Researcher: The target is an alpha/beta hydrolase from Bacillaceae.

Target sequence: MRIEKYKVETPKGTLQYNISGNGKPNIVLINGGSGPIEGWMKILPAISESSSVFSYNRFGVAGSDKPKESQDGFNIVNTLREALTSVGFKPPFLLAGHS

Starting antibody Fv, numbered sequentially along each chain: VH: DVQLQESGPSLVKPSQTLSLTCSVTGDSFKNQAYSWIRKFPGNRLEYMGYVTYRGNTTYNPSLKSRISITRDTSKNQYYLDLNSVTTEDTATYYCANANLDYWGQGTLVTVSA VL: DIVLTQSPATLSVTPGNSVSLSCRASQSVSDYLHWYQQKSHESPRLLIKYASTRESGIPSRFRGRGRGTRFRLSINSVETEDFGMYFCQQDYGDIDTFGGGTKLEIK

Predicted starting complex, target first:
């Protein structure tokens, strides 16, 4: 299964992402550690039927740039929301994650 | 890095459609969403709406029946159409990226008989 | 829509003095509140994003704080280049909104 991927520039580098669906709510998928976008393949079709779903590769994963700074929670959150805003994916969000 | 330039007529008659173009350069991946904003006489800013690269739009509810924002991804151009204008639509019109950290220089559009 | 109310509408200051500008949201915007400067015949310039993060190239005399519904922009030791309009903007809701602005002028 191929997931179409796009790139977005942030002040800290380029991130690879996917947006699927065009409904509400806006869902942001959070990968643990080094997990790639493809880790969501099994559920993405179902949740994107009624919602818009953003998923991305963190710095150092797949086609995203290598990190230029430590990947603590503050830096990860700031990078993520700059990317979300840049591509027009606005709050409120439902967050979903795994590790 | 991203540069934006508005173009279009500076004078539009009431009841006509105001049509503007935003030309974008420096967006290497062409994946940003782009917005239209206007500033009225008296310095009030109004966010009009945005369009994503994928073509999804969100419009200010106050304009929803009159506004259309479209794009041509091959030219990296974004378009504003505002129908049935009145003198109250006289403003400086800006395009910007969705983060609103890159703005065009703005174009004054006057609606007058 | 989320209404942003800026105060004061006009603020007169002698260069070298410090000022504080207020922006109040009609409902919580978390820290999705940003500050812009606009001088005559120029486009708005982003100063502060996410309530407190200075944009690259913005002097350290500009500081933002706040969360939720109450936000402030401080300018320490105002310089002559700082005079102009200041706007807050939120992008938390489905549609962005701007405050009515504060005019910073020389006393």
């Amino acid at each position: 299964m191929r997931i179409e991927k796009y790139k977005v520039e942030t002040p800290k580098g380029t991130l690879q992402y996917n947006i699927s669906g065009n409904g509400k709510p806006n869902i942001v998928l959070i990968n643990g550690g080094s997990g790639p976008i493809e880790g969501w393949m099994k559920i993405l079709p179902a949740i994107s039927e009624s919602s818009s779903v953003f998923s991305y590769n963190r710095f150092g994963v797949a086609g995203s740039d290598k990190p230029k700074e430590s990947q603590d929670g503050f830096n990860i959150v700031n990078t993520l929301r700059e990317a979300l805003t840049s591509v027009g994916f606005k709050p409120p969000f439902l967050l979903a994650g795994h590790s | 890095d991203v540069q934006l330039q508005e173009s279009g007529p500076s004078l539009v008659k009431p009841s006509q459609t105001l049509s503007l173009t935003c030309s974008v350069t420096g967006d290497s991946f062409k994946n940003q969403a782009y917005s239209w904003i206007r500033k009225f006489p008296g310095n009030r800013l109004e966010y009009m709406g945005y369009v994503t690269y994928r073509g999804n739009t969100t419009y200010n509810p106050s304009l929803k029946s009159r506004i259309s924002i479209t794009r041509d991804t091959s030219k990296n151009q974004y378009y504003l159409d505002l129908n049935s204008v009145t003198t109250e639509d006289t403003a400086t019109y800006y395009c910007a990226n969705a983060n609103l950290d890159y703005w065009g220089q703005g174009t004054l559009v006057t609606v007058s008989a | 829509d989320i209404v942003l109310t800026q105060s004061p509408a006009t603020l007169s200051v002698t260069p070298g003095n410090s000022v504080s500008l207020s922006c109040r949201a009609s409902q919580s915007v978390s820290d999705y509140l940003h500050w812009y400067q606009q001088k005559s015949h120029e486009s708005p310039r982003l100063l502060i994003k996410y309530a407190s993060t200075r944009e690259s190239g913005i002097p350290s005399r500009f500081r933002g704080r706040g969360r939720g519904t109450r936000f402030r922009l401080s300018i320490n030791s105002v310089e002559t280049e700082d005079f102009g309009m200041y706007f807050c903007q939120q992008d938390y809701g489905d549609i962005d909104t701007f405050g009515g602005g504060t005019k910073l002028e020389i006393k």

Modeller: Every structure and binding outcome here is computed, not measured.

Researcher: Characterise the effect of light-chain Asp91 to Asn, in CDR-L3.

Modeller: Predicted binding improves, so this variant becomes the parent for further swaps. Both residues only graze target Thr85, Lys90 and Pro91, so the contacts don't explain the gain.

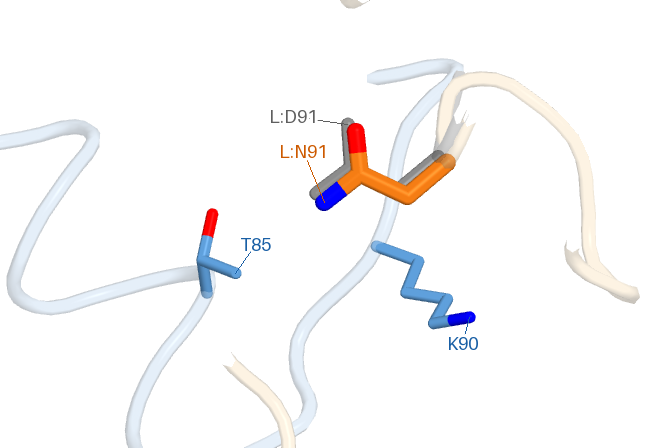
Light-chain Asp91 to Asn near target Thr85 and Lys90, with the old side chain gray, the new orange and target residues blue. Here and below, any dashes link polar atoms that lie close in one sampled model; the discussion ignores those that don't recur across predictions.

Researcher: How does heavy-chain Asn56 to Arg and Ala98 to Gly, with light-chain Gly93 to Asn, stack up against the parent?

Modeller: It is predicted to be ahead, and all three swaps stay. Heavy-chain position 56 gives up its hydrogen bond to target Asn22, and the other two positions remain marginal. Elsewhere, heavy-chain Asn99 gains a hydrogen bond to the target's Glu82 backbone and the light-chain Asp94 backbone bonds to target Lys90, while light-chain Tyr92 loosens from target Pro91. The benefit may be indirect.

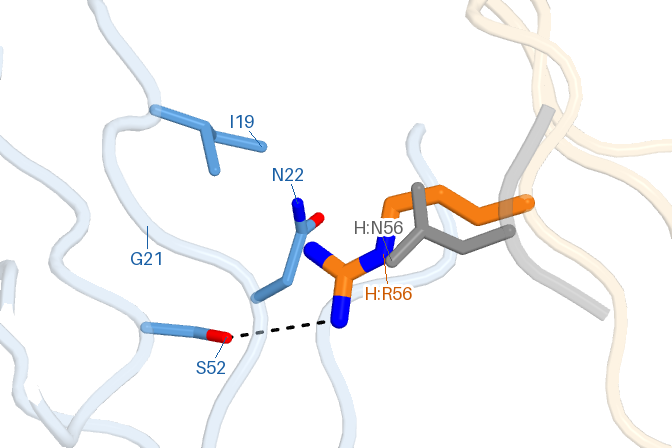
Heavy-chain Asn56 to Arg near target Asn22 and Ser52.

Researcher: Can heavy-chain Asn31 to Leu, with light-chain Tyr32 to Trp and Asp94 to Ser, out-bind the parent?

Modeller: No, it is predicted to fall far short. Leucine drops the hydrogen bond to the target's Lys7 backbone, and serine loses the salt bridge to target Lys24 and the bond to Lys90. Heavy-chain Phe29 also loses its packing. Tryptophan reaches beyond target Pro91 to Arg81 and Phe93, but the losses seem to outweigh this and other new contacts.

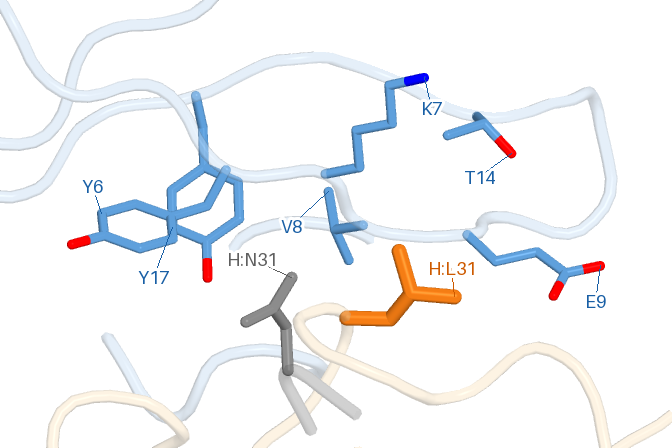
Heavy-chain Asn31 to Leu near target Lys7 and Glu9.

Researcher: Should affinity rise with heavy-chain Asn31 to Tyr plus light-chain Tyr50 to Gly, Asp94 to Asn and Asp96 to Glu?

Modeller: No, a large decrease is expected, and no reliable pose emerges. In the parent, light-chain Tyr50 lies against target Arg81 and hydrogen-bonds to Thr85, while the aspartates pair with target Lys24 and Lys90. Removing the ring and a charge plausibly hurts.

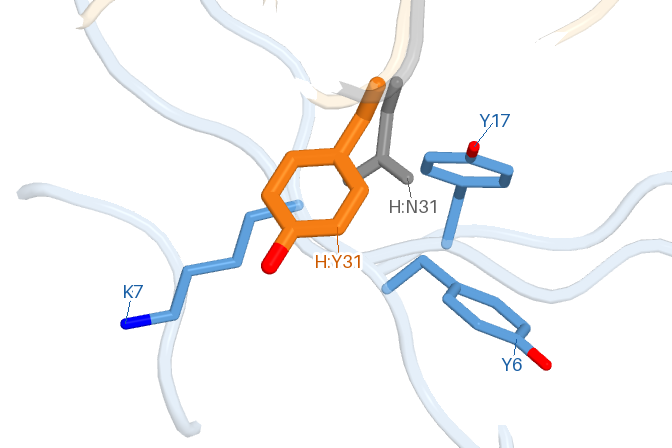
Heavy-chain Asn31 to Tyr near target Tyr6, Lys7 and Tyr17.

Researcher: Is the binder worse after heavy-chain Asn31 to Thr, with light-chain Asp31 to Gln and Asp96 to Gln?

Modeller: Yes, modelled binding is far worse, and its placement is uncertain. Neutral glutamines cannot keep the salt bridges to target Arg81 and Lys90, a likely cost, though the heavy-chain swap may contribute.

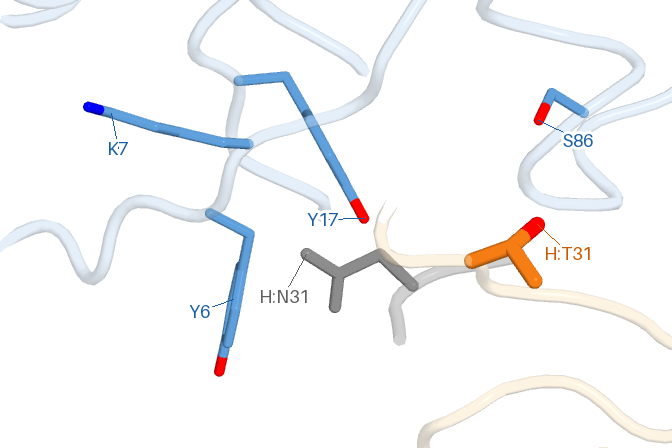
Heavy-chain Asn31 to Thr, laid onto the parent's pose, near target Lys7 and Tyr17.

Researcher: Assess whether heavy-chain Phe29 to Glu and Asn99 to Tyr, with light-chain Tyr50 to Asp, damage binding.

Modeller: They do; predicted binding suffers badly, with no dependable pose. Acids replace the phenylalanine that rested on target Lys7, Glu9 and Thr14, and the tyrosine on target Arg81. Asn99 fitted against target Thr85 and Ser86, where a ring may be too large.

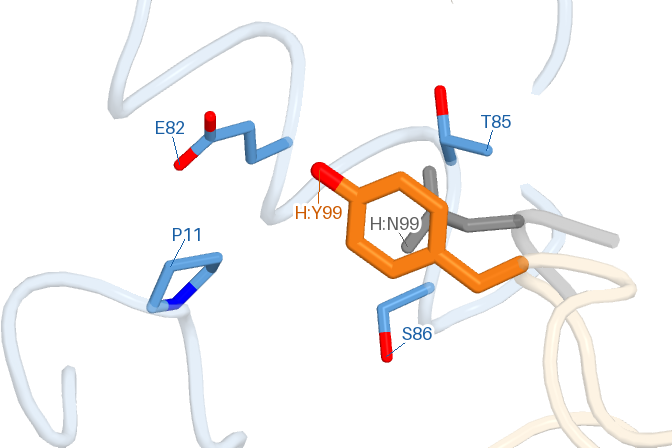
Heavy-chain Asn99 to Tyr near target Glu82, Thr85 and Ser86.

Researcher: Characterise the outcome of heavy-chain Gly98 to Tyr with light-chain Asp94 to Gly.

Modeller: Computed binding is severely impaired, and the pose is unresolved. Tyrosine may crowd target Thr85 and Ser86, which the CDR-H3 glycine only skimmed, while the light-chain swap removes the partner of target Lys24. Either could be responsible.

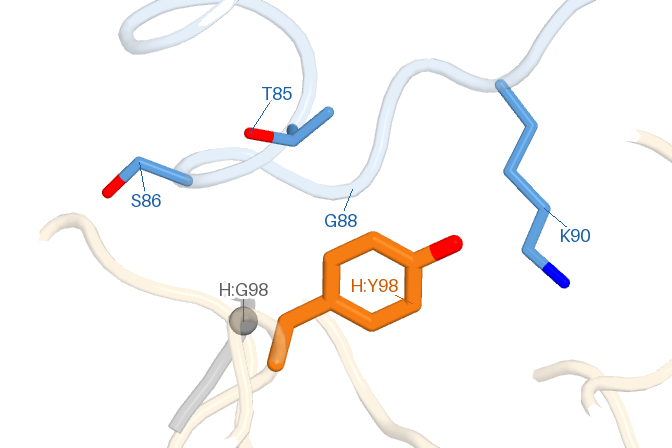
Heavy-chain Gly98 to Tyr near target Thr85 and Ser86.

Researcher: How does heavy-chain Thr52 to Leu, in CDR-H2, compare with the parent?

Modeller: It is predicted to be far behind. Leucine presses on target Val87, which threonine only brushed. Although some other contacts appear, heavy-chain Tyr50 loses its packing against target Lys90, and heavy-chain Asn99 its bond to target Glu82. The extra bulk may shift the interface.

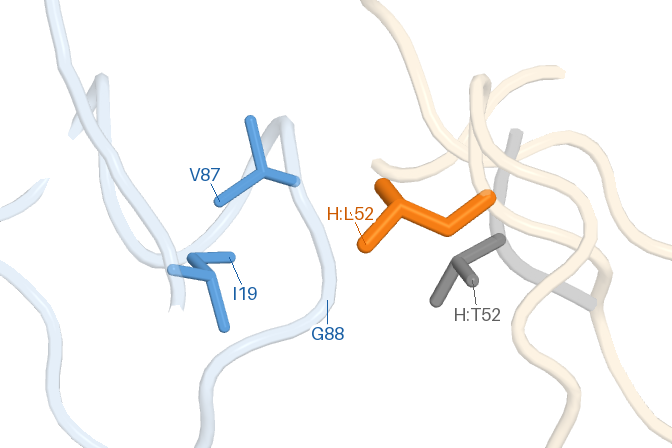
Heavy-chain Thr52 to Leu near target Ile19, Val87 and Gly88.

Researcher: Can heavy-chain Gln32 to Lys, Tyr53 to Ala and Arg54 to Ile, with light-chain Tyr92 to Ser, beat the parent?

Modeller: Yes, in the prediction it can, and all four carry forward. Where tyrosine had no stable contact, Ala53 nestles against target Val87 and hydrogen-bonds to it backbone to backbone. Ile54 keeps arginine's contact with target Ile19 and adds Tyr6. Lys32 and Ser92 stay peripheral, and heavy-chain Phe29 loses its packing. A closer fit of CDR-H2 to this hydrophobic patch may explain the gain, but no swap is isolated.

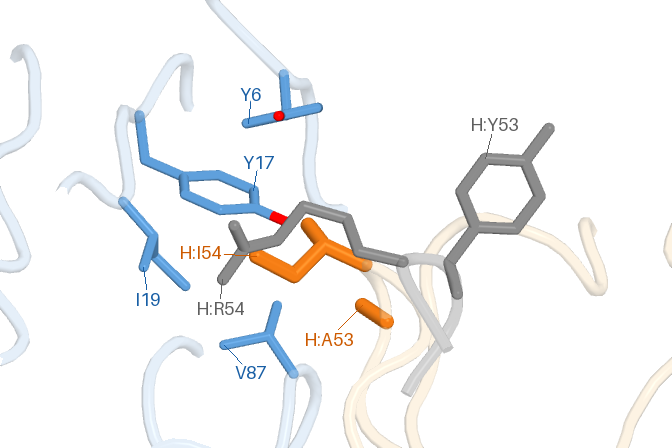
Heavy-chain Arg54 to Ile and Tyr53 to Ala near target Tyr6, Ile19 and Val87.

Researcher: Is light-chain Tyr32 to Asn, in CDR-L1, expected to increase affinity?

Modeller: No, little change is expected, and the parent stands. Close contact with target Pro91 becomes glancing, which suggests the ring contributes little.

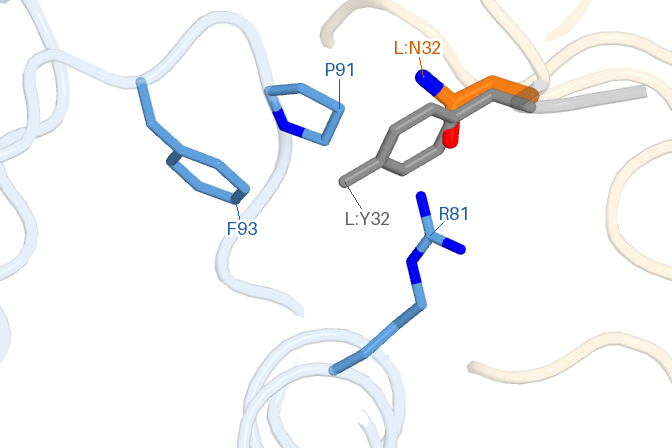
Light-chain Tyr32 to Asn near target Arg81, Pro91 and Phe93.

Researcher: Does heavy-chain Tyr50 to Phe make a worse binder?

Modeller: No, predicted binding is about the same, and tyrosine stays. Both rings lie against target Gly88 and Lys90, so the hydroxyl seems dispensable in this parent.

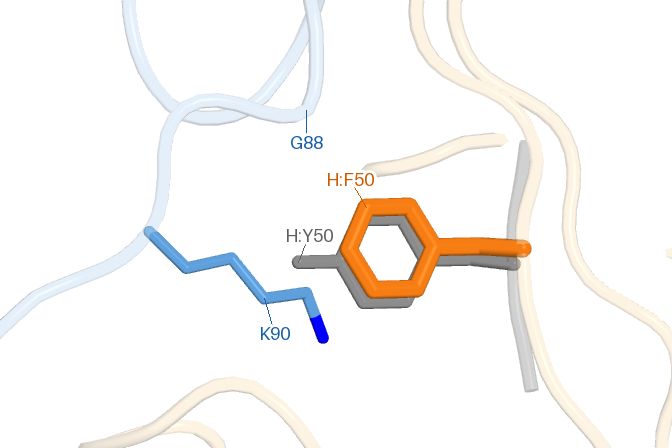
Heavy-chain Tyr50 to Phe near target Gly88 and Lys90.

Researcher: Assess whether heavy-chain Ile54 to Tyr harms binding.

Modeller: It doesn't; modelled binding improves, and the swap is kept. Tyrosine retains target Tyr6 and Ile19 and adds Tyr17 and Val87, probably because a broad ring covers more of this hydrophobic surface. Heavy-chain Arg56 also gains a hydrogen bond to target Asn22.

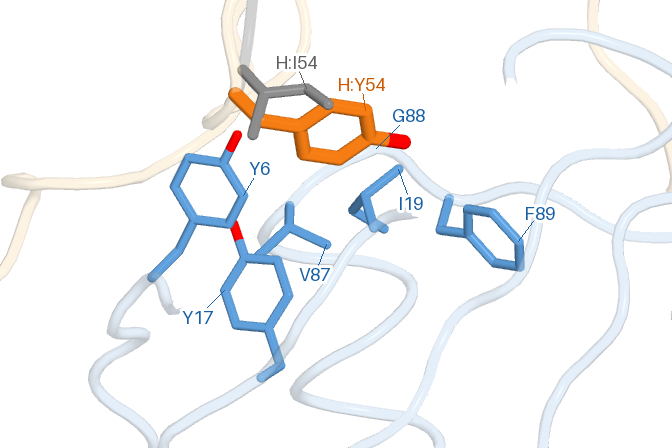
Heavy-chain Ile54 to Tyr near target Tyr6, Tyr17, Ile19 and Val87.

Researcher: Characterise the effect of heavy-chain Lys32 to His and Thr58 to Tyr.

Modeller: Binding is predicted to improve, and both join the parent. Lysine hydrogen-bonded to target Ser86; histidine rests against that serine and bonds to the target's Glu9 backbone, linking helix and strand. Tyr58 makes no lasting contact, but heavy-chain Tyr50 and Arg56 gain hydrogen bonds to target Gly88 and Ser52 respectively, so it might help indirectly.

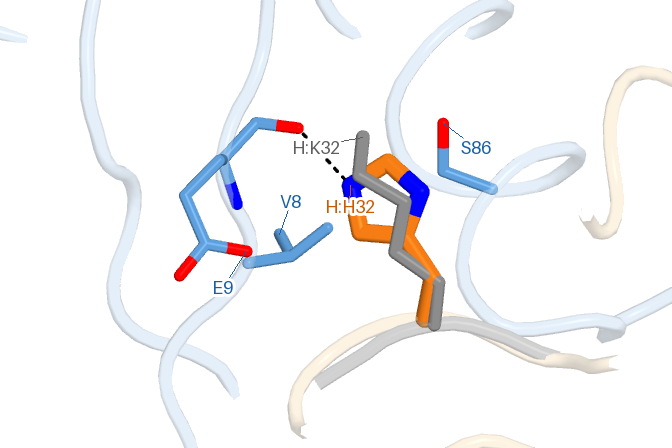
Heavy-chain Lys32 to His near target Glu9 and Ser86.

Researcher: How does heavy-chain Ala53 to Ser stack up?

Modeller: Roughly level in predicted binding, so alanine stays. Serine preserves the contacts with target Val87 and adds a hydrogen bond to target Tyr17, which may merely repay the cost of taking its hydroxyl out of water.

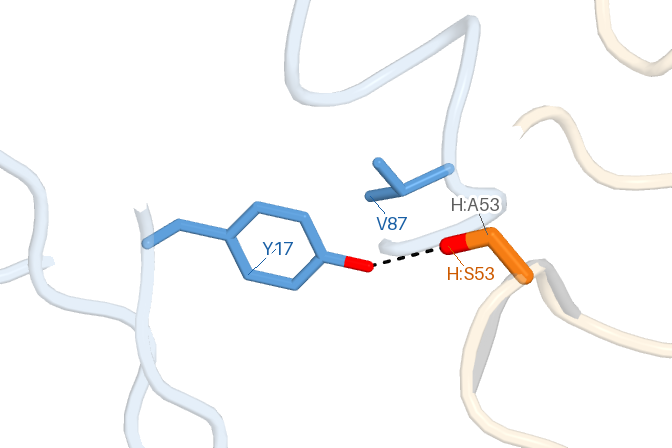
Heavy-chain Ala53 to Ser near target Tyr17 and Val87.

Researcher: Can light-chain Tyr32 to Arg out-bind the parent?

Modeller: No, the prediction is a tie, and the parent is unchanged. Arginine still meets target Pro91, but instead of packing against target Arg81 it brings a like charge close. The position appears tolerant.

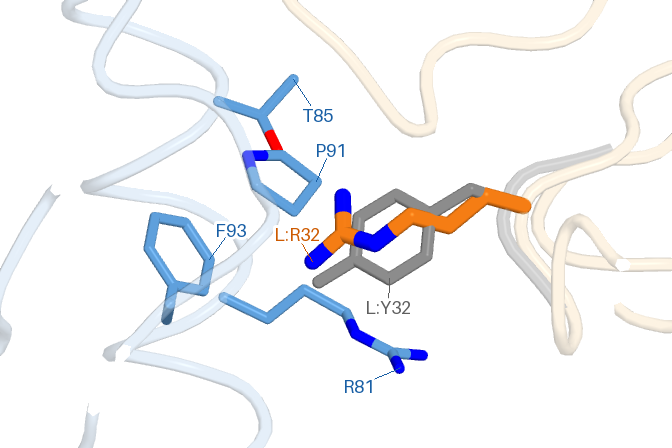
Light-chain Tyr32 to Arg near target Arg81 and Pro91.

Researcher: Is higher affinity expected from heavy-chain Thr52 to Ser, with light-chain Asp31 to Glu and Tyr50 to Ile?

Modeller: No, a large drop is expected. Glutamate keeps the charge yet loses the salt bridge to target Arg81, suggesting that length matters. Isoleucine hardly reaches that arginine and lacks the hydroxyl for target Thr85, while serine loses the packing against target Gly88. Their separate costs are unknown.

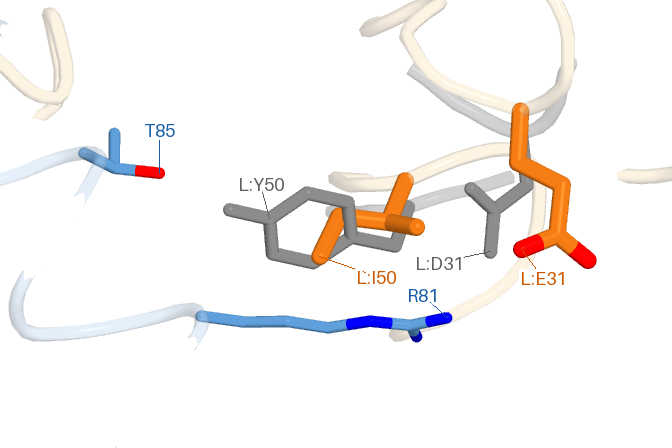
Light-chain Tyr50 to Ile and Asp31 to Glu near target Arg81 and Thr85.

Researcher: Which design is best overall?

Modeller: The current parent, predicted to bind far better than the start. It carries heavy-chain His32, Ala53, Tyr54, Arg56, Tyr58 and Gly98, and light-chain Asn91, Ser92 and Asn93.

Its sequence: VH: DVQLQESGPSLVKPSQTLSLTCSVTGDSFKNHAYSWIRKFPGNRLEYMGYVTAYGRTYYNPSLKSRISITRDTSKNQYYLDLNSVTTEDTATYYCANGNLDYWGQGTLVTVSA VL: DIVLTQSPATLSVTPGNSVSLSCRASQSVSDYLHWYQQKSHESPRLLIKYASTRESGIPSRFRGRGRGTRFRLSINSVETEDFGMYFCQQNSNDIDTFGGGTKLEIK

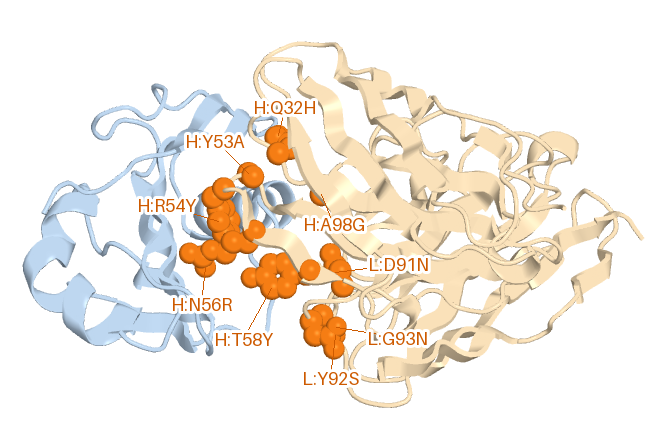
The final complex, with the target pale blue, the binder pale orange and side chains that differ from the start as orange spheres.

Researcher: What does this target want from a binder?

Modeller: The predictions favor a heavy chain fitted closely around target Ser86 to Gly88, with backbone hydrogen bonds from heavy-chain Ala33 and a small residue at 53. They also favor heavy-chain tyrosine at 54 for the hydrophobic patch, an aromatic ring at 50, and hydrogen-bonding side chains at 31, 32, 56 and 99.

On the light chain, they favor aspartates at 31, 94 and 96, facing target Arg81, Lys24 and Lys90 respectively, and Tyr50 against target Arg81 and Thr85. That evidence comes from combined swaps. Light-chain position 32 accepts Tyr, Asn or Arg.

They argue against disturbing those acids or light-chain Tyr50, against leucine at heavy-chain 52, and less certainly against bulky rings at heavy-chain 98 and 99.